# Pairing with a strand and covering a helix

How can a small protein satisfy the backbone hydrogen bonds of a strand while also covering the oily side chains of nearby helices? That is the problem posed by this site on a putative succinylglutamate desuccinylase/aspartoacylase from Bacteroidota.

Target: MMERIIQQFDYLIDLHTASFGRINSYYIRANMKGKVASRMSNLQNADIILSNQGADGTLRSAATDMGIHAITSELGDPNRFQKGMISSGLEGIFNVMIDLGMIKGTIVPPAAPPVLCGRSYWIYANEGGVLEVLPNIVDEIKKGQKIAVTKNIFGDVAKEYFAPGDGVVIGKSVHPINQTGGRILHLGIREAF

Starting 63-residue minibinder: MDSTSLGLLFKKEKRRPLKISAEGLQELQDKLEEILEKFSKDDKKKYPDSFINVEELFEEFSI

Folding the sequences together gives this model.
């Protein structure tokens, strides 16, 4: 991380894409208790906003410790949703530029309010096998809903996975082979923050 | 998780606006789209830097 570079600025949008073998929704990670970070996040017109303090060692956390207003924007899997995700990311960047007075324009409002999550967690596999993750990103999940199966090479069901609680799908594994401890589904939880 | 990210950096300038024509604004949008497309398509290891100074980028297309 280049702390000398960022310390000269006031705002940061930290762009990420999903890791190999996974896809994400277009979503924001930010501390929504912060007035400026909350404003920047709402200007992104994302599907989901996940509010948290940020993990130690992240660029967002380091920037925040330096008094820089920072959010993280996850653009999902660009290859699957490239045109929509890039366009949405650009809209968010331009909304911030308009809000800061850098350019003249009208801030584009969101088509729908984002799902606001106060926390999230991953559901993990506890057996290996051929993984099929059933819900799609941004789907609403009910506690007890079947969310994944693993099968052996003959197609027999080896394990079924069920949602431990209600939530929204922030991200999912799309890699067909999974091992014990592999990620299945990233579930966002609607909680006050 | 620990992979290189693309950081867009902004300043709070007391003075605005720098003027930008409609053509300049379109060029800025095209440039940002190009940057995001490269970031999304290419392995992050191929992108030469992890930060964009948005103020400097805007100035390239201003009047």
């Amino acid at each position: 991380m280049m702390e000398r570079i960022i310390q000269q600025f006031d705002y940061l949008i930290d762009l990420h894409t999903a890791s190999f073998g996974r896809i994400n929704s277009y979503y924001i990670r930010a501390n929504m208790k912060g007035k400026v970070a909350s404003r920047m996040s709402n200007l992104q017109n994302a599907d989901i906003i996940l509010s948290n303090q940020g993990a130690d060692g992240t660029l967002r956390s380091a920037a925040t410790d330096m008094g820089i207003h920072a959010i993280t924007s996850e653009l999902g899997d660009p290859n699957r949703f490239q045109k929509g995700m890039i366009s949405s990311g650009l809209e968010g960047i331009f909304n911030v530029m308009i809000d800061l007075g850098m350019i003249k324009g009208t801030i584009v409002p969101p088509a729908a309010p984002p799902v606001l999550c106060g926390r999230s967690y991953w559901i993990y596999a506890n057996e290996g096998g051929v993984l099929e993750v059933l819900p799609n990103i941004v789907d609403e999940i009910k506690k007890g809903q079947k969310i994944a199966v693993t099968k052996n090479i003959f197609g027999d069901v080896a394990k079924e996975y069920f949602a431990p609680g209600d939530g929204v799908v922030i991200g999912k594994s799309v890699h067909p082979i999974n091992q014990t401890g592999g990620r299945i589904l990233h579930l966002g939880i609607r909680e006050a923050f | 998780m620990d992979s290189t990210s693309l950081g867009l950096l902004f300043k709070k300038e007391k003075r605005r606006p720098l003027k930008i024509s409609a053509e300049g604004l379109q060029e800025l949008q095209d440039k940002l789209e190009e940057i995001l497309e490269k970031f999304s398509k290419d392995d992050k290891k191929k992108y030469p830097d992890s930060f964009i100074n948005v103020e400097e980028l805007f100035e390239e297309f201003s009047i």

All structures here are predicted, and the binding outcomes are computed from them rather than measured. Each design modifies the best design so far and replaces it only by improving on it. Substitutions are always in the binder; the residues they contact are the target's.

## 1. L6F+R16L+S40E

Binder Leu6 pairs with target Leu15 and Ser40 touches target Pro78, while Arg16 has no steady partner. Can this design out-bind the start in the prediction?

Result: No, it falls far short. Phe6 keeps its pairing, Leu16 finds no partner, and Glu40 meets target Thr17 instead. These contacts do not explain the loss.

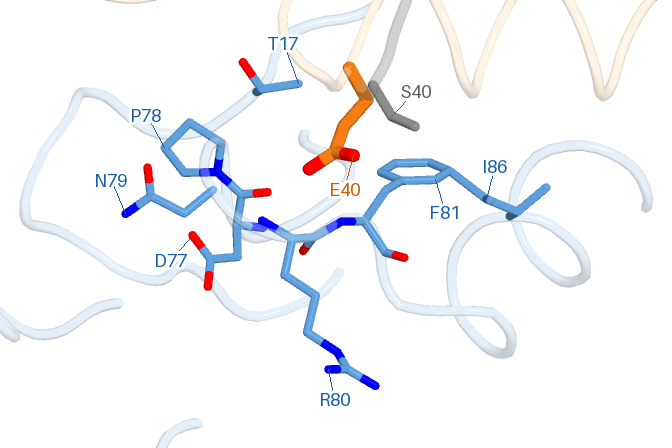
S40E near target Thr17 and Pro78, with the old side chain gray, the new one orange and target residues blue. Dashes in these pictures mark polar contacts in a single prediction; the text follows the consensus of the predictions, so the two can differ.

## 2. F39E

Binder helix residue Phe39 rests on target Leu15, His16 and Thr17. Could glutamate cost the binder some predicted grip?

Result: No, the grip stays about the same. Glu39 has no steady partner and the pose shifts, bringing the binder's N-terminus onto target Arg29 and Thr17, perhaps in compensation.

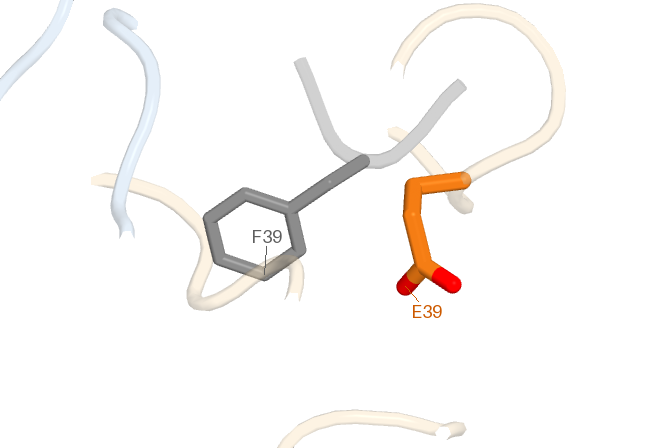
F39E, with the old binder laid onto the new pose and no target residue close enough to draw.

## 3. L28F

Leu28, in the binder's first helix, touches target Phe94. Is a gain, a loss or no change predicted?

Result: Gain. Phe28 reaches both Phe94 and Met97 of the target, so the larger ring probably covers more of this nonpolar helix face. L28F carries forward.

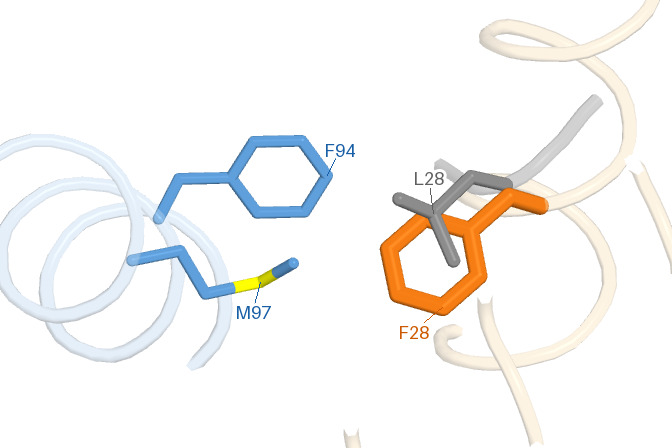
L28F beside target Phe94 and Met97.

## 4. L8E+F28E+F39Y

Binder Leu8 lies against target Leu15 and Ile93, Phe28 against Phe94 and Met97, and Phe39 against Leu15, His16 and Thr17. Is predicted binding stronger or weaker?

Result: Much weaker, and no reliable pose emerges. Burying carboxylates against nonpolar surfaces is a likely cost, though no substitution is isolated.

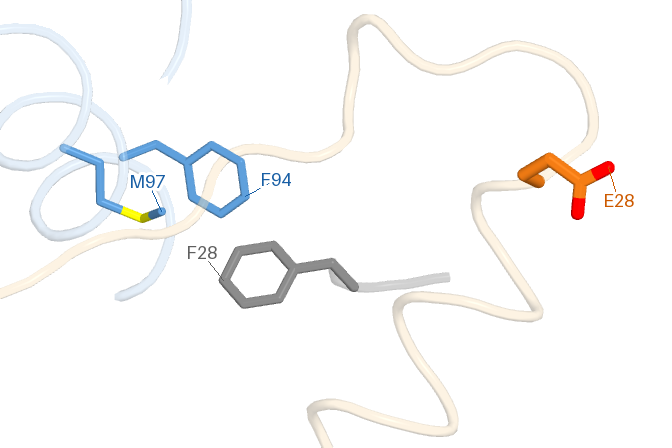
F28E, laid onto the earlier pose, beside target Phe94 and Met97.

## 5. D2T+E33N+F51S

Binder Asp2 has no steady partner, Glu33 touches target Ile86 and Leu90, and Phe51 covers target Met2, Ile5, Ile6 and Leu59. Should we expect worse binding than from the best design so far?

Result: Yes, worse. Thr2 remains free, Asn33 keeps only Leu90, and Ser51 loses the whole patch. Uncovering that hydrophobic surface probably contributes.

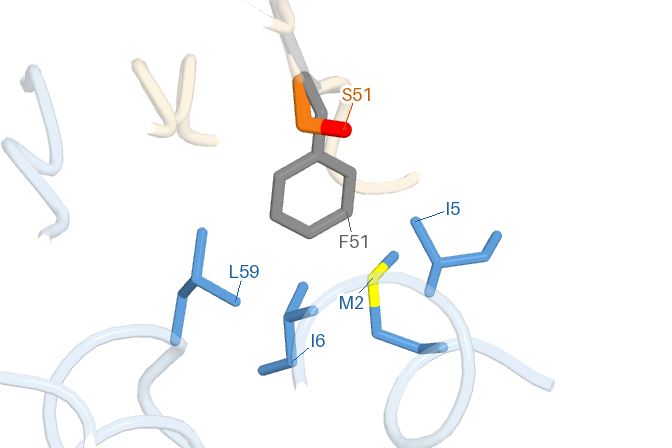
F51S beside target Met2, Ile5, Ile6 and Leu59.

## 6. L6I

Leu6, in the binder's first strand, meets target Leu15 through both backbone and side chain. Can its isomer out-bind the best design so far in the model?

Result: No, it falls short. Ile6 keeps both interactions, though binder Lys11 leaves target Gln8 and binder Leu32 leaves Ile93. Branching next to the backbone may fit awkwardly, but the local contacts offer no explanation.

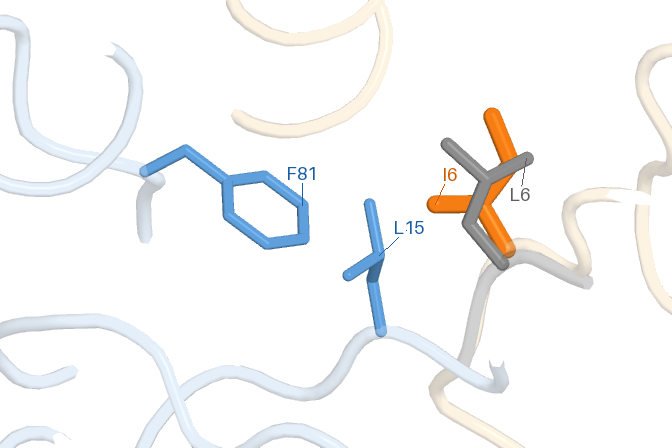
L6I beside target Leu15 and Phe81.

## 7. L8F+E13P+R16G

Binder Leu8 pairs with target Ile13 and touches Leu15 and Ile93; loop residues Glu13 and Arg16 lack steady partners. Could these substitutions loosen the predicted grip?

Result: No, it tightens. Phe8 keeps the same partners, Pro13 settles on target Leu100, Gly101 and Met102, and Gly16 grazes Gly101. Proline may stiffen the loop while adding nonpolar contact, but the credit cannot be divided. All three carry forward.

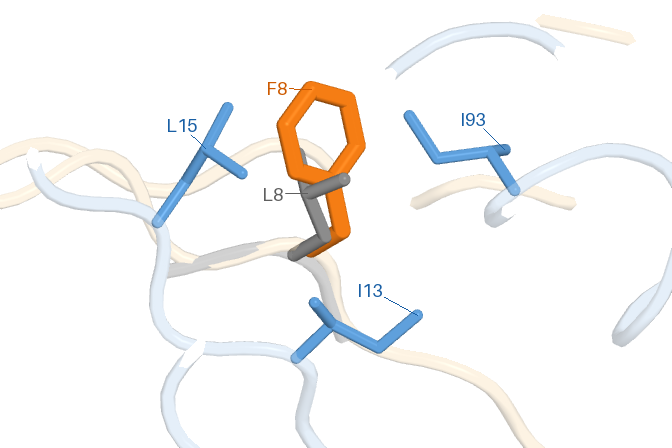
L8F beside target Ile13, Leu15 and Ile93.

## 8. L6R+F10H

Binder Leu6 pairs with target Leu15. Phe10 pairs with target Asp10 and Tyr11, its ring nestling among Tyr11, Ile13, Ile93, Val96, Met97 and Leu100. Does the model give a gain, a loss or no change?

Result: A large loss, with the binder's placement uncertain. Polar histidine probably suits this oily pocket poorly, though Arg6 may share the blame.

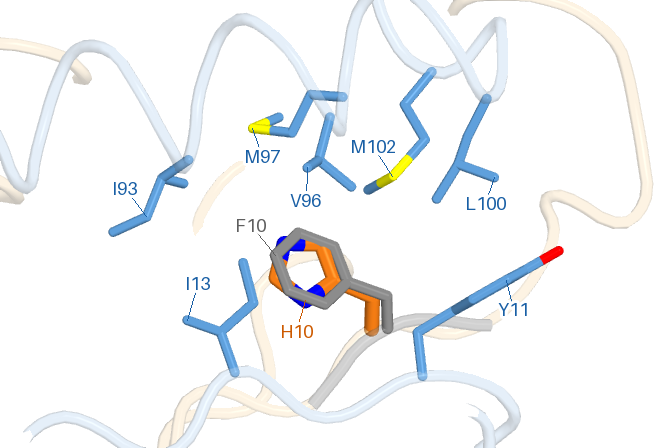
F10H among target Tyr11, Ile13, Ile93, Val96, Met97, Leu100 and Met102.

## 9. L6Q+F8Y

Binder Leu6 now meets target Leu15 only through its backbone, while Phe8 lies against Leu15 and Ile93. Is binding expected to be stronger or weaker?

Result: Neither; about equal. Gln6 and Tyr8 preserve these contacts. Backbone pairing needs no particular side chain, which may explain the tolerance for glutamine, and tyrosine still supplies a ring.

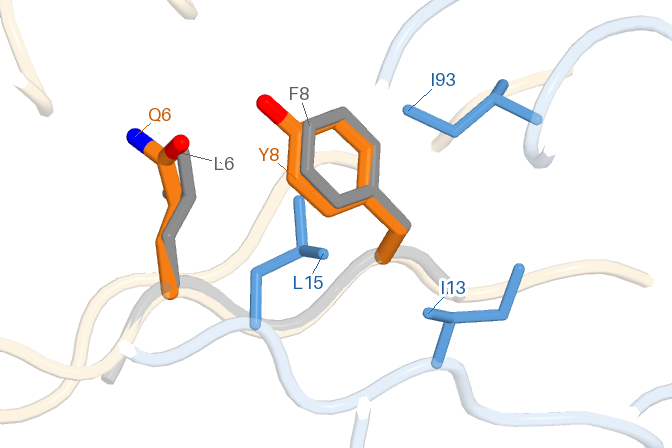
L6Q+F8Y beside target Ile13, Leu15 and Ile93.

## 10. L36E+F39M+E55K

Binder Leu36 rests on target Ile86, Leu90 and Ile93, Phe39 on Leu15, His16 and Thr17, and Glu55 on Met102. Should this design bind worse, by prediction, than the best design so far?

Result: Yes, far worse, without a dependable pose. Charge at the nonpolar site of position 36 is a plausible cause, although it is not tested alone.

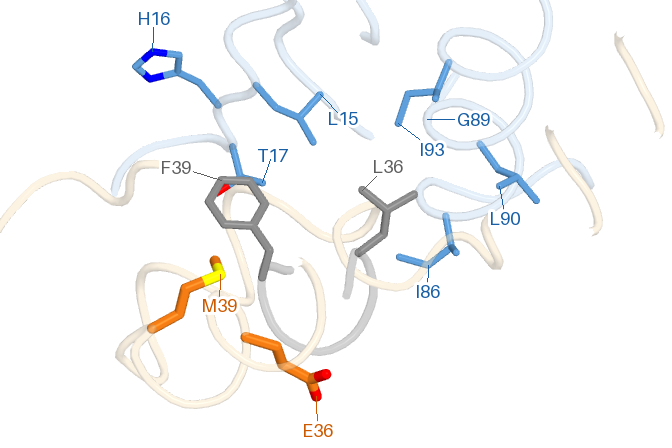
L36E+F39M, laid onto the earlier pose, near target Leu15, His16, Thr17, Ile86, Leu90 and Ile93.

## 11. L9I+F10Y+V54F

Binder Leu9 touches target Ile6, Phe9 and Leu12, Phe10 fills its pocket, and Val54 touches target Met97 and Met102. Is this design predicted to out-bind the best design so far?

Result: No, it falls far short. Ile9 retains only Phe9, Tyr10 stays in the pocket, and Phe54 trades both methionines for Ile93. Lost packing, a buried hydroxyl or crowding could each contribute.

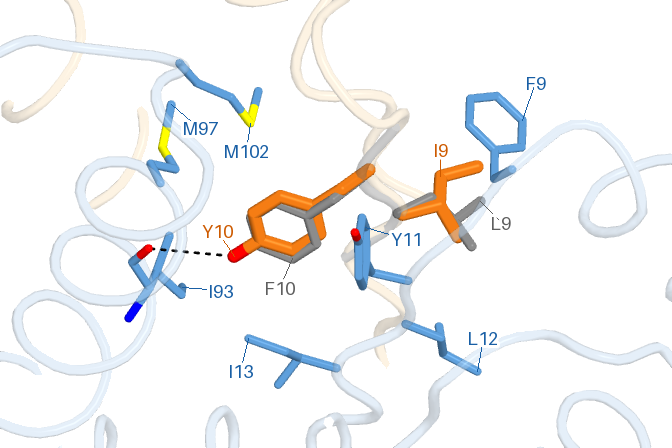
L9I+F10Y near target Phe9, Tyr11, Leu12, Ile13 and Met97.

## 12. F10N+Q29V+V54Y

Binder Phe10 occupies the pocket by target Tyr11, Gln29 lies on target Leu90 and Phe94, and Val54 on Met97 and Met102. Could the modelled grip suffer?

Result: Yes, it loosens greatly, and no trustworthy pose remains. Asparagine probably underfills the pocket, but a bulky ring at 54 again confounds the comparison.

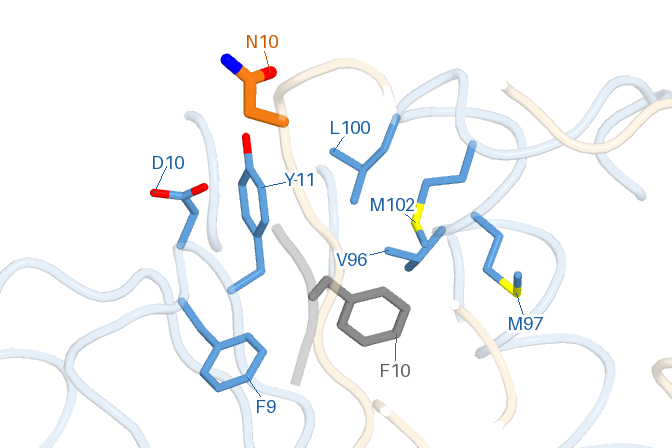
F10N, laid onto the earlier pose, near target Tyr11, Val96, Met97 and Leu100.

## 13. L36F+F58N

Binder Leu36 touches target Ile86, Leu90 and Ile93, while Phe58, in the second helix, covers target Met97 and Ile103. Predicted gain, loss or no change?

Result: A large loss. Phe36 leaves Ile93 and reaches target Leu15 and Gly89. Asn58 gives up Ile103 and hydrogen-bonds to the target's Met102 backbone. The ring may be too bulky, or the new bond may not repay the lost nonpolar cover.

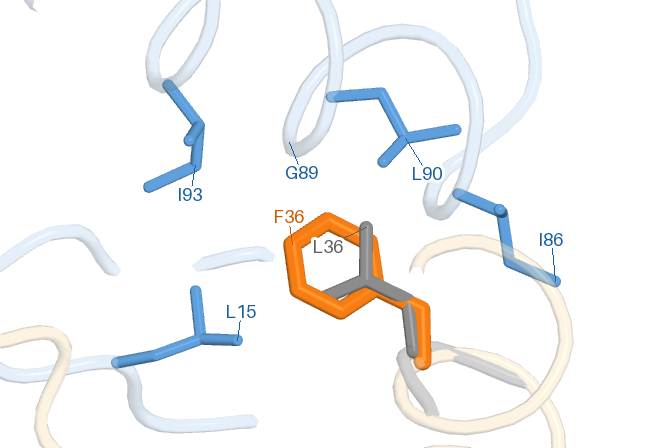
L36F beside target Leu15, Ile86, Gly89, Leu90 and Ile93.

## 14. F8I+F51L

Binder Phe8 touches target Leu15 and Ile93; Phe51 covers target Met2, Ile5, Ile6 and Leu59. Is computed binding stronger or weaker without these rings?

Result: Neither; about equal. Ile8 keeps its partners and Leu51 loses only Leu59. Nonpolar bulk seems sufficient at both sites.

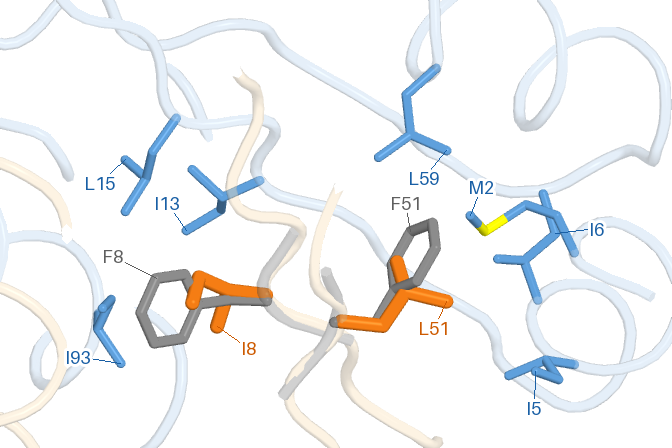
F8I+F51L near target Met2, Ile5, Ile6, Leu15, Leu59 and Ile93.

## 15. G7L+V54I

Binder Gly7 only brushes target Leu12, Ile13 and Asp14, and Val54 touches Met97 and Met102. Should we expect worse binding than from the best design so far?

Result: No, about the same. Leu7 reaches target Met2, Asp14 and Leu59, and Ile54 keeps both methionines. Small losses elsewhere, including binder Ser5 on target His16, may offset the added packing.

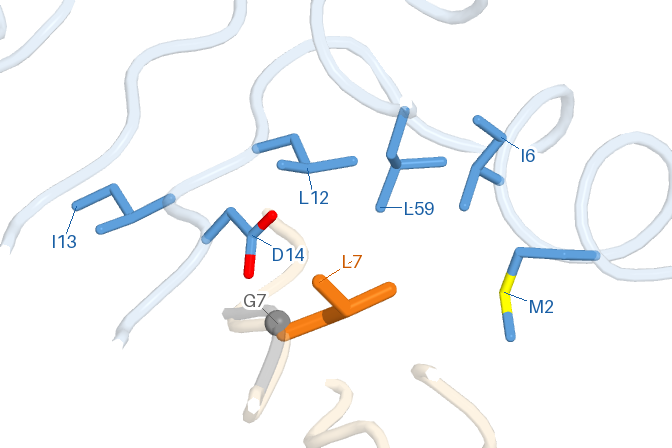
G7L near target Met2, Leu12, Asp14 and Leu59.

## 16. L36I+F58L

Binder Leu36 lies on target Ile86, Leu90 and Ile93, and Phe58 on Met97 and Ile103. Can this design out-bind the best design so far in the prediction?

Result: Yes, it can. Ile36 exchanges Ile93 for target Leu15, Leu58 keeps both partners, and binder Ser5 gains a hydrogen bond to target His16. Medium aliphatic side chains may seat the helices better, though neither substitution is isolated. Both carry forward.

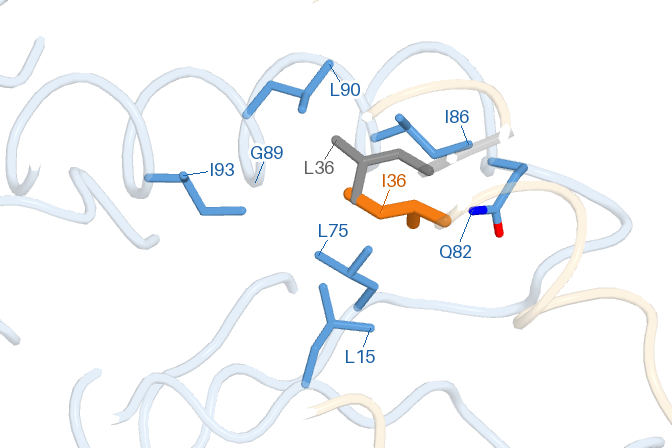
L36I beside target Leu15, Ile86, Leu90 and Ile93.

## 17. F51Y

Phe51, in the binder's second strand, covers target Met2, Ile5, Ile6 and Leu59. Could an added hydroxyl cost some predicted grip?

Result: No, the grip stays about as before. Tyr51 loses Met2 but keeps the rest, so its ring probably does much the same job.

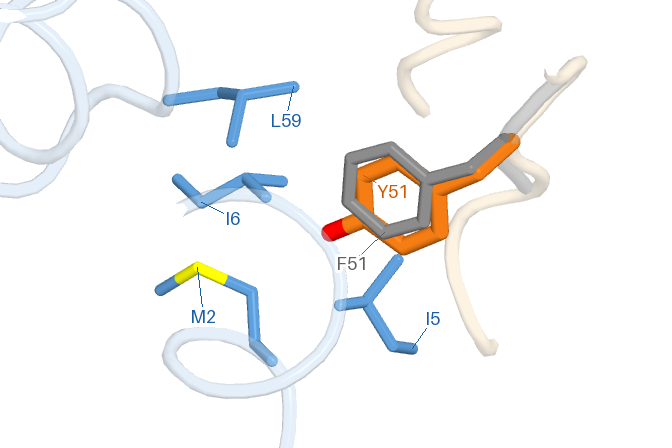
F51Y beside target Met2, Ile5, Ile6 and Leu59.

## What this target wants

Design 16 is best overall, with a confidently modelled interface and predicted binding far better than the start. It carries L8F+E13P+R16G+L28F+L36I+F58L.

Final sequence: MDSTSLGFLFKKPKRGPLKISAEGLQEFQDKLEEIIEKFSKDDKKKYPDSFINVEELLEEFSI

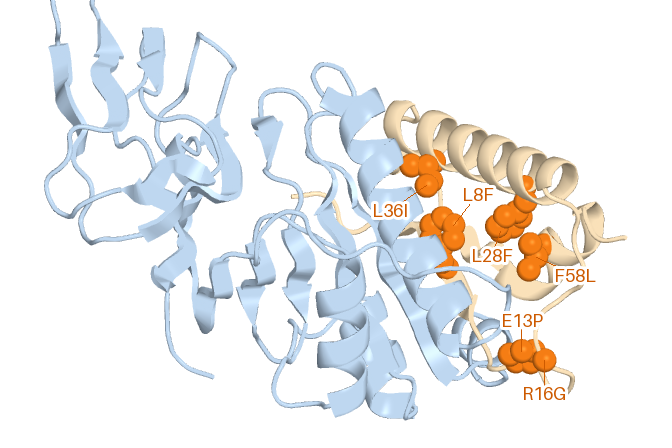
The final complex, with the target pale blue, the binder pale orange and side chains that differ from the start as orange spheres.

The predictions favor a binder strand whose positions 6, 8 and 10 pair with target Leu15, Ile13, Tyr11 and Asp10. Around it, they favor phenylalanine at 10 in the hydrophobic pocket, leucine at 9, and nonpolar bulk, aromatic or aliphatic, at 8 and 51.

Over the target's helices, they favor phenylalanine at 28, the only gain traced to a single substitution, and aliphatic side chains at 36, 54 and 58. Proline at 13 accompanies better predicted binding and covers the loop around target Met102.

The predictions disfavor isoleucine at 6. On the weaker evidence of combined substitutions, they also argue against charge at 8, 28 or 36, polar replacements at 10 or 58, serine at 51, and aromatic rings at 36 or 54.